Side-chain replacements in an antibody Fv against a clostridial MerR family regulator

Target, a MerR family transcriptional regulator from Clostridia (possibly a single domain): MSVKNCPICGRIFEDGGVNEVCASCFIENENEIRKVKDYLYENPNNSIAEVSEATGISIRKLKRFLQNERLVSVEK

Starting antibody Fv: VH: QVQLQESGPGLVKPSETLSLTCTVSGGSGAINNNFWGWIRQPPGKGLEWIGSIYYTGYPFYNPSLKSRVTISVDTSKNQFSLKMNSMTAADTAVYYCARSGTYYDDDTGNYHTDYFDYWGQGTLVTVSS VL: QSALTQPPSVSGAPGQRVAISCTGSSANIGAGNPVHWYQQLPRTAPKLLIYGNSRRPSGVPDRFSGSQSGTSASLVITGLQPEDEADYFCQSFDKSNDYFVFGTGTKVTVL

Folding the sequences together gives this model.
């Protein structure tokens, strides 16, 4: 079994090489993504700064969600 | 509505592997966008979480069982499964599959997915020679 | 692993109030993780009774209520009915160990 630090919260967790983050942070990220998707459904074409202010989710996290293709792109 | 049904053998020999499948019904793609869990209950005793899996295949396990447990999901069949190696008499229990619910907490503005809103009927697994 | 602590049993006459405690730690309930409750009638699967500390799913009567404070939670049944005779389990998340933790269970007896 491999043991590593969660890159988000720093806690040590056991992962067999599949999980990139601890369970707590994975669950929290999925819920934050749901919150952002709900906001964007009602408020399309908002800037990342507007989304951050409205949801309370940091710009850094939002950029990571975009980079991982978890959010709908506003560019065409 | 969402319905869950466990299937698999009710009798397992000591040292062998338990293999259970949970079939999720209640509409096309019923397994999508959810966490799915396995929980067990020895006869007359309490509930123990075994592990869960997100529909994309990202698993989480009870640390005390992790060395012998594998959970997997097949979204095309609306199924997720449990394999538990090296079964002993202490593993005799009713095994439940369950869906993790999600709710919005308007006080904090956050979603939570840390409870089980739908359960299968359970299947008794006896470990005996 | 440690479980959330519940009394093994409580009892009451029909119409009375009973309360079930659920005691955790700073790693679970005390970390702000919500507490959920399940009712298990004899020879059946558990059923969600309360989620998010105090929320009732559709179909659960308002005589069931939940609350949370500090490292503990409570389920209260008012107007106790014979059909409330069951086992009750609390459940939360343990942040220190990243797992879902159930309570030890409480048998409610209706006298």
């Amino acid at each position: 079994m491999s043991v590593k630090n969660c890159p988000i919260c720093g806690r040590i967790f056991e992962d067999g090489g599949v999980n990139e983050v601890c369970a707590s942070c994975f669950i929290e990220n999925e819920n934050e993504i749901r919150k952002v998707k709900d906001y964007l459904y009602e408020n399309p074409n908002n800037s990342i700064a507007e989304v951050s202010e409205a949801t309370g989710i940091s710009i850094r996290k939002l950029k990571r969600f975009l980079q991982n293709e978890r959010l709908v792109s506003v560019e065409k | 509505q969402v319905q869950l049904q466990e299937s698999g053998p009710g009798l397992v020999k000591p040292s062998e592997t338990l293999s259970l499948t949970c079939t999720v019904s209640g509409g096309s793609g019923a397994i999508n966008n959810n966490f799915w869990g396995w929980i067990r209950q020895p006869p007359g005793k309490g509930l123990e979480w075994i592990g869960s899996i997100y529909y994309t295949g990202y698993p989480f396990y009870n640390p005390s069982l992790k060395s012998r447990v594998t959970i997997s999901v097949d979204t095309s069949k609306n199924q997720f499964s449990l394999k538990m190696n090296s079964m002993t008499a202490a593993d005799t229990a009713v095994y439940y599959c369950a869906r993790s619910g999600t709710y919005y907490d308007d006080d904090t503005g956050n979603y939570h997915t840390d409870y089980f809103d739908y359960w299968g009927q359970g299947t008794l697994v006896t470990v005996s020679s | 692993q440690s479980a959330l602590t519940q009394p093994p049993s409580v009892s009451g006459a029909p119409g009375q109030r009973v309360a079930i405690s659920c005691t955790g730690s700073s790693a679970n309930i005390g970390a702000g993780n919500p507490v959920h409750w399940y009712q298990q009638l004899p020879r059946t699967a558990p059923k969600l009774l309360i989620y998010g500390n105090s929320r009732r799913p559709s179909g659960v009567p308002d005589r069931f209520s939940g609350s949370q404070s500090g490292t503990s939670a409570s389920l209260v049944i008012t107007g106790l009915q014979p059909e409330d005779e069951a086992d009750y389990f609390c459940q939360s998340f343990d942040k220190s160990n990243d797992y879902f933790v159930f309570g030890t269970g409480t048998k409610v007896t209706v006298l």

The site spans a helical stretch from Ala23 to Asp38, a neighboring loop around Asn19, and the strand residues Arg11 and Glu14. Antibody residues carry the prefix H: (heavy chain) or L: (light chain), and target residues carry none. Numbering is sequential along each chain rather than by an antibody scheme. All structures and binding outcomes are computed, not measured. The starting design is the first lead.

Step 1. H:Y111F is paired with L:K95T. H:Tyr111, in CDR-H3, lies against Asn31, Arg34, Lys35 and Asp38, hydrogen-bonding to Asp38 and, through its backbone, to Asn31. The L:Lys95 backbone bonds to Arg11. The model estimates that the pair diminishes binding, and it is dropped. The variant's placement is uncertain. Phenylalanine lacks the hydroxyl to bond with Asp38, a plausible cost, but either replacement could be responsible.

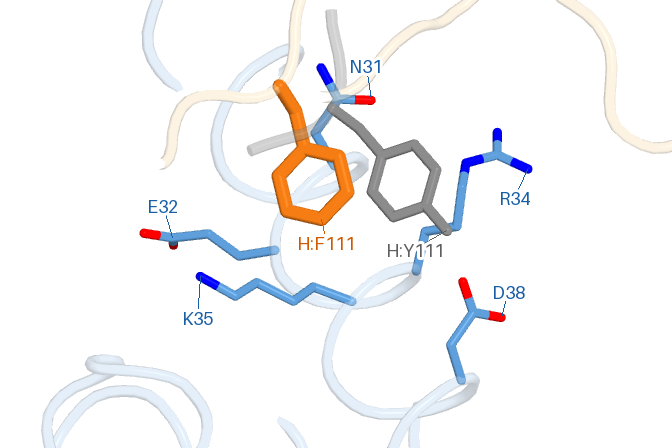
H:Y111F overlaid on the earlier pose near Asn31, Arg34, Lys35 and Asp38, with the old side chain gray, the new one orange and target residues blue. Here and below, any dashes link polar atoms that lie close in one sampled model; the description keeps to bonds found in a majority of the models.

Step 2. H:T113L and L:F93L replace a threonine that hydrogen-bonds to Asn31 and a phenylalanine that rests on Ser24. Against the current lead, this variant loses on predicted affinity and is set aside. No reliable pose emerges. A polar group and an aromatic ring disappear together, so their effects cannot be separated.

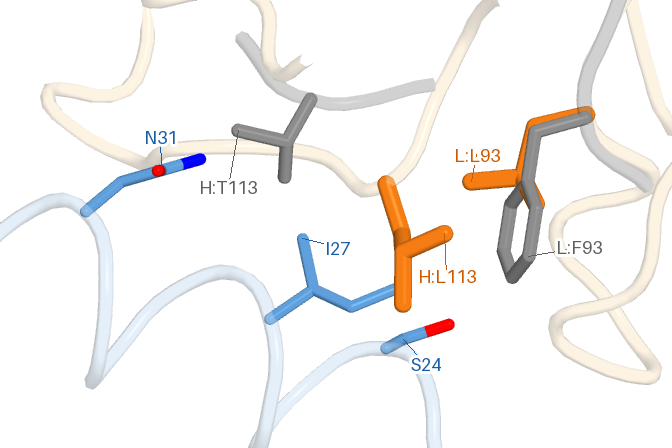
H:T113L and L:F93L overlaid on the earlier pose, with Ser24, Ile27 and Asn31.

Step 3. H:T113L alone alters the hydrogen-bond partner of Asn31. In the calculation it appears to compromise binding, and the threonine stays. The new contacts are unresolved, but this replacement is evidently enough to incur a penalty. Leucine is bulkier and has no hydroxyl, which probably suits the polar amide of Asn31 poorly.

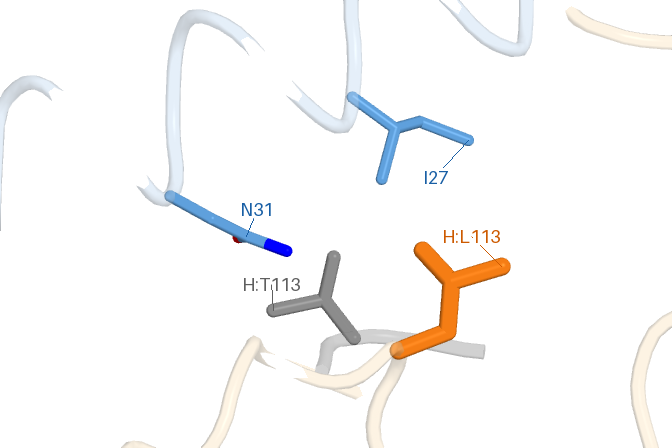
H:T113L beside Ile27 and Asn31.

Step 4. H:T113L is combined with L:F93I, again changing the residues that meet Asn31 and Ser24. After these replacements the binder is expected to bind more loosely, so the lead is unchanged. The pose is again uncertain. Because H:T113L is unfavorable by itself, the result says little about isoleucine at L:93.

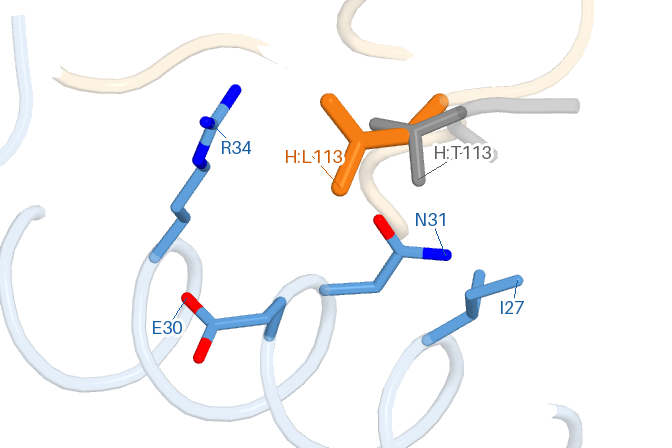
H:T113L with Ile27, Glu30, Asn31 and Arg34.

Step 5. H:Y58T, H:Y111F and L:F100L are made together. H:Tyr58 packs against Asn19 and Phe26 and bonds to the backbone of Glu20 and Val21. H:Tyr111 covers Asn31, Arg34, Lys35 and Asp38, while L:Phe100 only grazes Ile27. Carrying all three, the binder is predicted to bind worse than the current lead, and none is kept. The model cannot place it with confidence. Losing two tyrosines that each combine packing with hydrogen bonding is a likely cause.

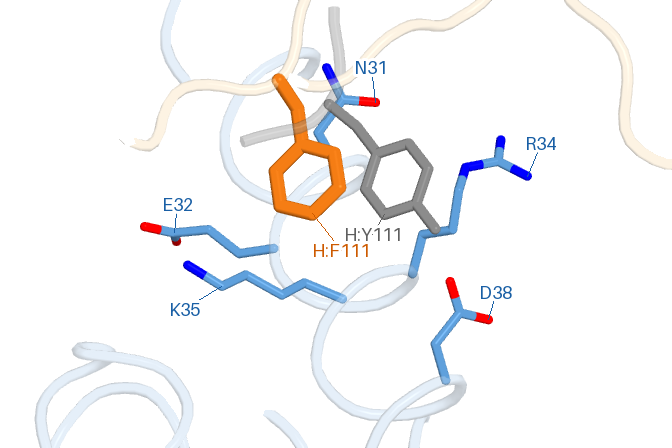
H:Y111F overlaid on the earlier pose, with Asn31, Arg34, Lys35 and Asp38.

Step 6. H:F60I, L:F93L and L:F100L exchange three rings for aliphatic side chains. H:Phe60 sits on Ala23 and Phe26, L:Phe93 meets Ser24, and L:Phe100 brushes Ile27. The model estimates diminished binding, and the set is discarded. No dependable contacts are available, but smaller side chains may cover this largely nonpolar patch less completely.

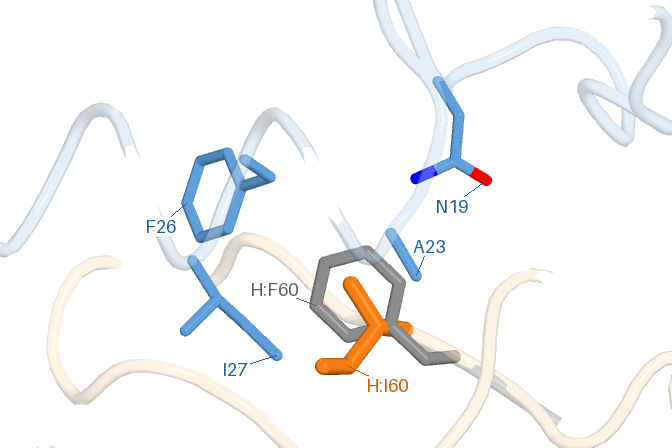
H:F60I with Asn19, Ala23, Phe26 and Ile27.

Step 7. H:F60N, H:T113L and L:K95Q change the residues contacting Ala23 and Phe26, Asn31, and Arg11, respectively. The variant loses to the current lead on computed affinity and is not retained. Its pose is unsettled. Polar asparagine is probably a poor partner for Ala23 and Phe26, although H:T113L could explain the loss on its own.

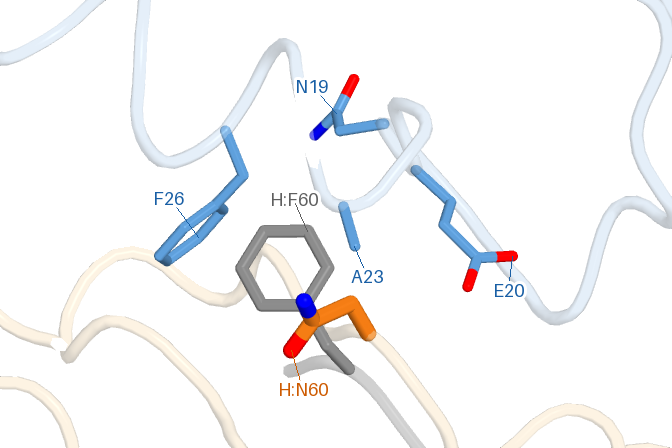
H:F60N with Asn19, Glu20, Ala23 and Phe26.

Step 8. H:N33D puts a negative charge in CDR-H1, where the asparagine makes only marginal contact with Arg34. In the model it appears to boost binding, and the variant becomes the current lead. The aspartate's contact remains marginal. Elsewhere, the L:Ser96 backbone gains a hydrogen bond to Arg11, and H:Tyr58 loses its bond to the Glu20 backbone. Attraction to the positive Arg34 may contribute, though no salt bridge forms.

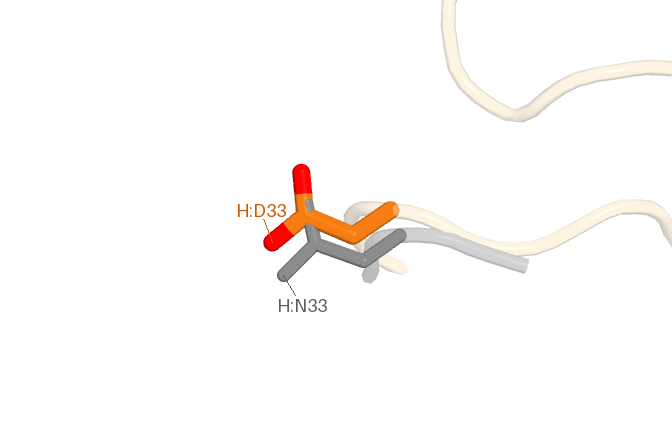
H:N33D, with no target residue close enough to be drawn.

Step 9. H:Y54F accompanies H:T113L. H:Tyr54 packs against Phe26 and Glu30 and hydrogen-bonds to Glu30. In this lead, H:Thr113 only skims Ile27, Asn31 and Arg34. After the two replacements, modeled binding is likely looser, and the pair is dropped. The new interface is uncertain, and the earlier penalty for H:T113L prevents assigning the loss to the missing tyrosine hydroxyl.

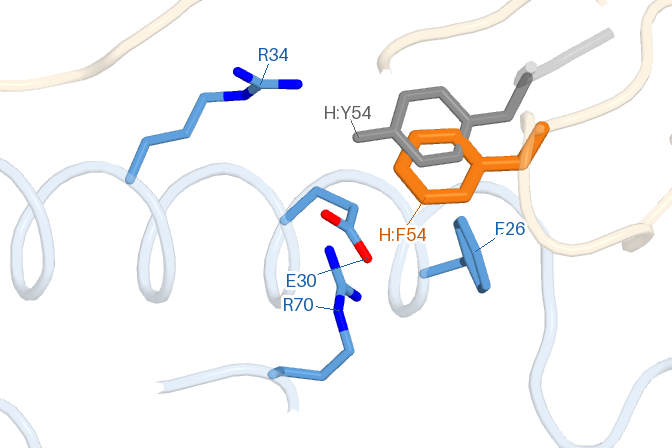
H:Y54F with Phe26, Glu30, Arg34 and Arg70.

Step 10. H:T113I and L:K95R replace the threonine lying loosely by Ile27, Asn31 and Arg34 and the lysine whose backbone now bonds to Ser24. Carrying both, the binder is predicted to bind far worse than the current lead, which stands. No trustworthy pose results. Isoleucine keeps threonine's branching but is larger and nonpolar, so it may share leucine's problem. The arginine may also contribute.

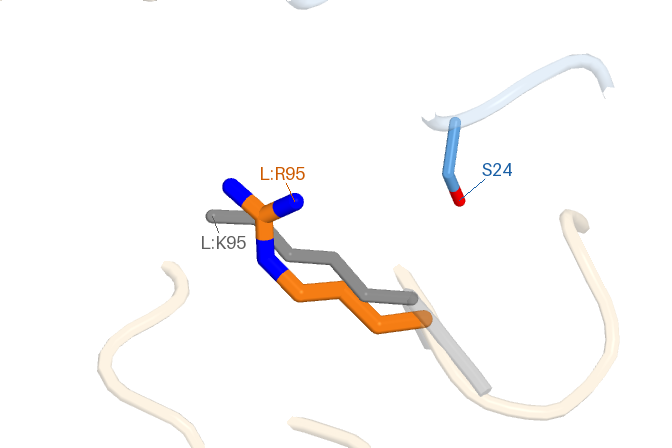
L:K95R beside Ser24.

Step 11. H:Y54D, H:P59L and H:T113L alter the tyrosine on Phe26 and Glu30, the proline whose backbone bonds to Asn19, and the threonine near Asn31. The model estimates that binding is greatly diminished, and all three are discarded. The contacts cannot be read reliably. Aspartate at H:54 removes the ring from Phe26 and could repel Glu30, which may add to the cost of H:T113L.

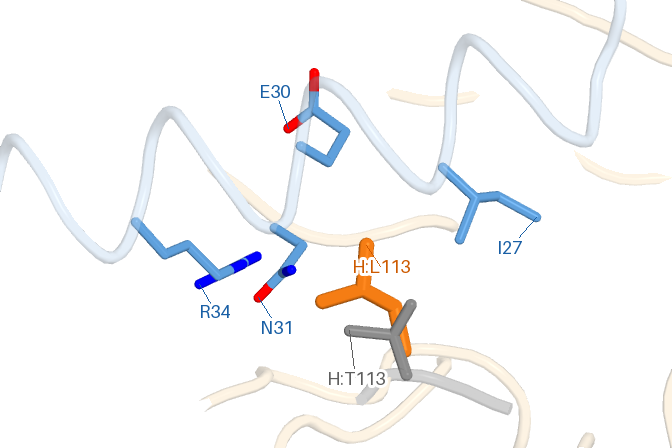
H:T113L with Ile27, Glu30, Asn31 and Arg34.

Step 12. H:Y54F, H:P59S and H:N110D are introduced together. The tyrosine packs on Phe26 and Glu30 and bonds to the latter, the proline backbone bonds to Asn19, and the asparagine lightly touches Lys35. Against the current lead, this variant wins on predicted affinity and takes its place. H:Phe54 keeps the packing without the hydrogen bond, H:Ser59 keeps the backbone bond, and H:Asp110 has no stable target contact. The H:54 hydroxyl thus seems dispensable here, but the contacts do not explain the gain or single out its source.

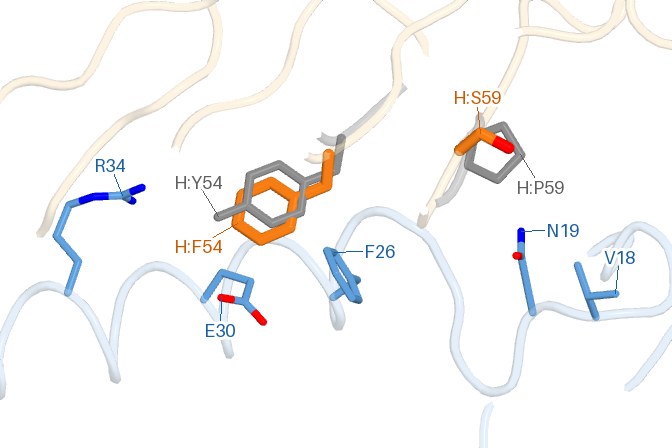
H:Y54F and H:P59S with Val18, Asn19, Phe26, Glu30 and Arg34.

Step 13. H:N34R and H:Y104R add positive charges at two positions with no persistent target contact. In the calculation they appear to boost binding, and both are carried forward. Neither arginine engages the target steadily, and the H:Gly109 backbone loses its bond to Lys35. Longer-range attraction to acidic target residues is possible, but direct contacts offer no explanation.

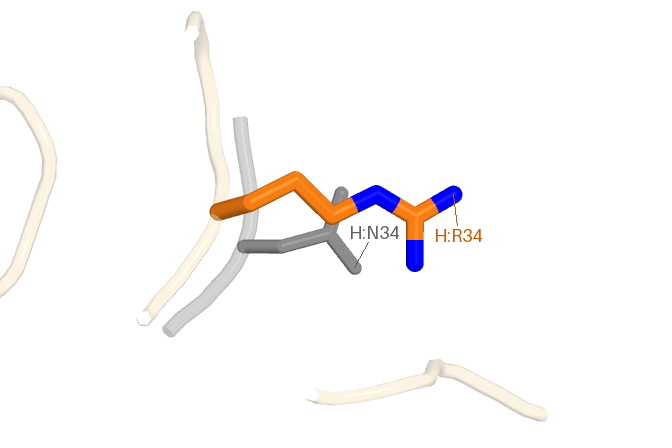
H:N34R, with no target residue close enough to be drawn.

Step 14. L:P34G replaces a CDR-L1 proline that has no steady contact with the target. After this replacement the binder is expected to bind more tightly, and it becomes the current lead. The glycine also stays clear of the target. However, H:Arg104 gains a salt bridge to Asp38, and the backbones of H:Thr108 and L:Lys95 form hydrogen bonds to Lys35 and Ser24, respectively. Glycine's flexibility may let neighboring loops settle more closely on the helix.

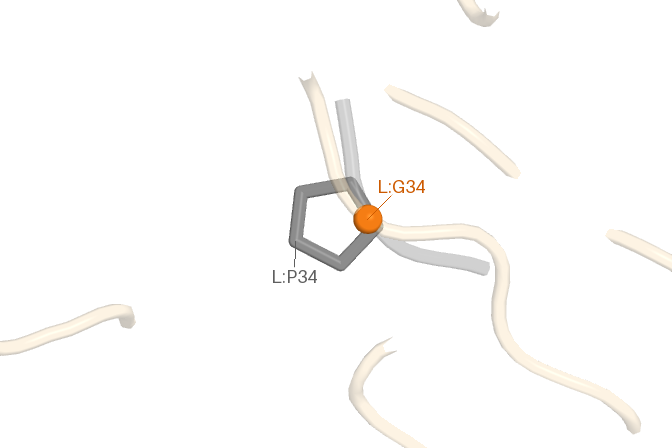
L:P34G, with no target residue close enough to be drawn.

Step 15. H:D110E lengthens an acidic side chain that, in the current lead, forms a salt bridge with Lys35. Carrying it, the binder is predicted to bind worse, so the aspartate stays. The glutamate holds no steady contact, and both the H:Arg104 bridge to Asp38 and the H:Thr108 bond to Lys35 disappear. Since the charge is unchanged, the extra methylene probably disturbs the local geometry of CDR-H3.

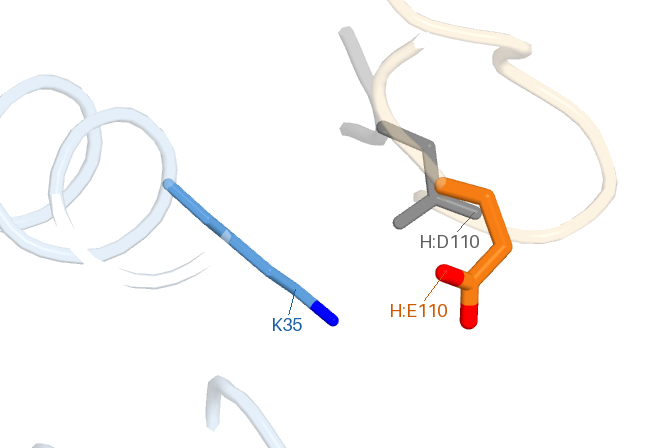
H:D110E beside Lys35.

The best design overall is the step 14 variant, carrying H:N33D, H:N34R, H:Y54F, H:P59S, H:Y104R, H:N110D and L:P34G. It is predicted to bind far better than the starting design, with moderate confidence in its modeled interface.

Final sequence: VH: QVQLQESGPGLVKPSETLSLTCTVSGGSGAINDRFWGWIRQPPGKGLEWIGSIFYTGYSFYNPSLKSRVTISVDTSKNQFSLKMNSMTAADTAVYYCARSGTYRDDDTGDYHTDYFDYWGQGTLVTVSS VL: QSALTQPPSVSGAPGQRVAISCTGSSANIGAGNGVHWYQQLPRTAPKLLIYGNSRRPSGVPDRFSGSQSGTSASLVITGLQPEDEADYFCQSFDKSNDYFVFGTGTKVTVL

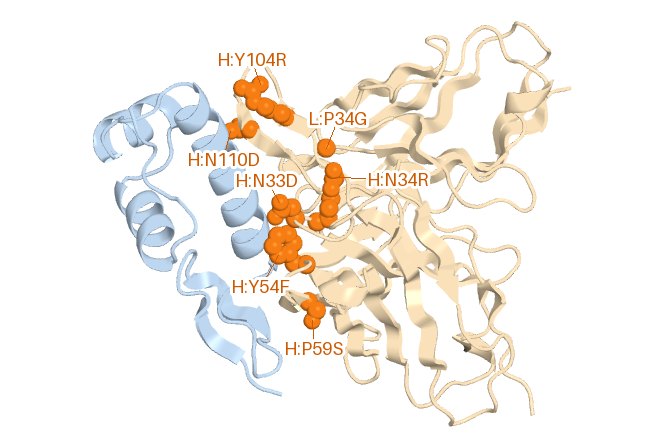
The final complex, with the target pale blue, the binder pale orange and side chains that differ from the start as orange spheres.

The predictions favor aromatic cover over Ala23, Phe26 and Ile27, supplied by H:Phe35, H:Phe54, H:Tyr58, H:Phe60 and L:Phe93. Farther along the helix, they favor polar and complementary charged groups: H:Thr113 at Asn31, H:Tyr111 reaching from Asn31 to Asp38, the short H:Asp110 at Lys35, and H:Arg104 at Asp38. On the other flank, L:Asp98 pairs with Arg11 and H:Lys66 with Glu14, although neither is varied here. Away from the contacts, aspartate is preferred at H:33 and glycine at L:34.

The clearest replacements to avoid are leucine at H:113 and glutamate at H:110, each predicted to weaken binding on its own. Removing interface rings, dropping the H:Tyr111 hydroxyl or changing L:Lys95 also looks unfavorable, but that evidence comes only from combined replacements with uncertain poses.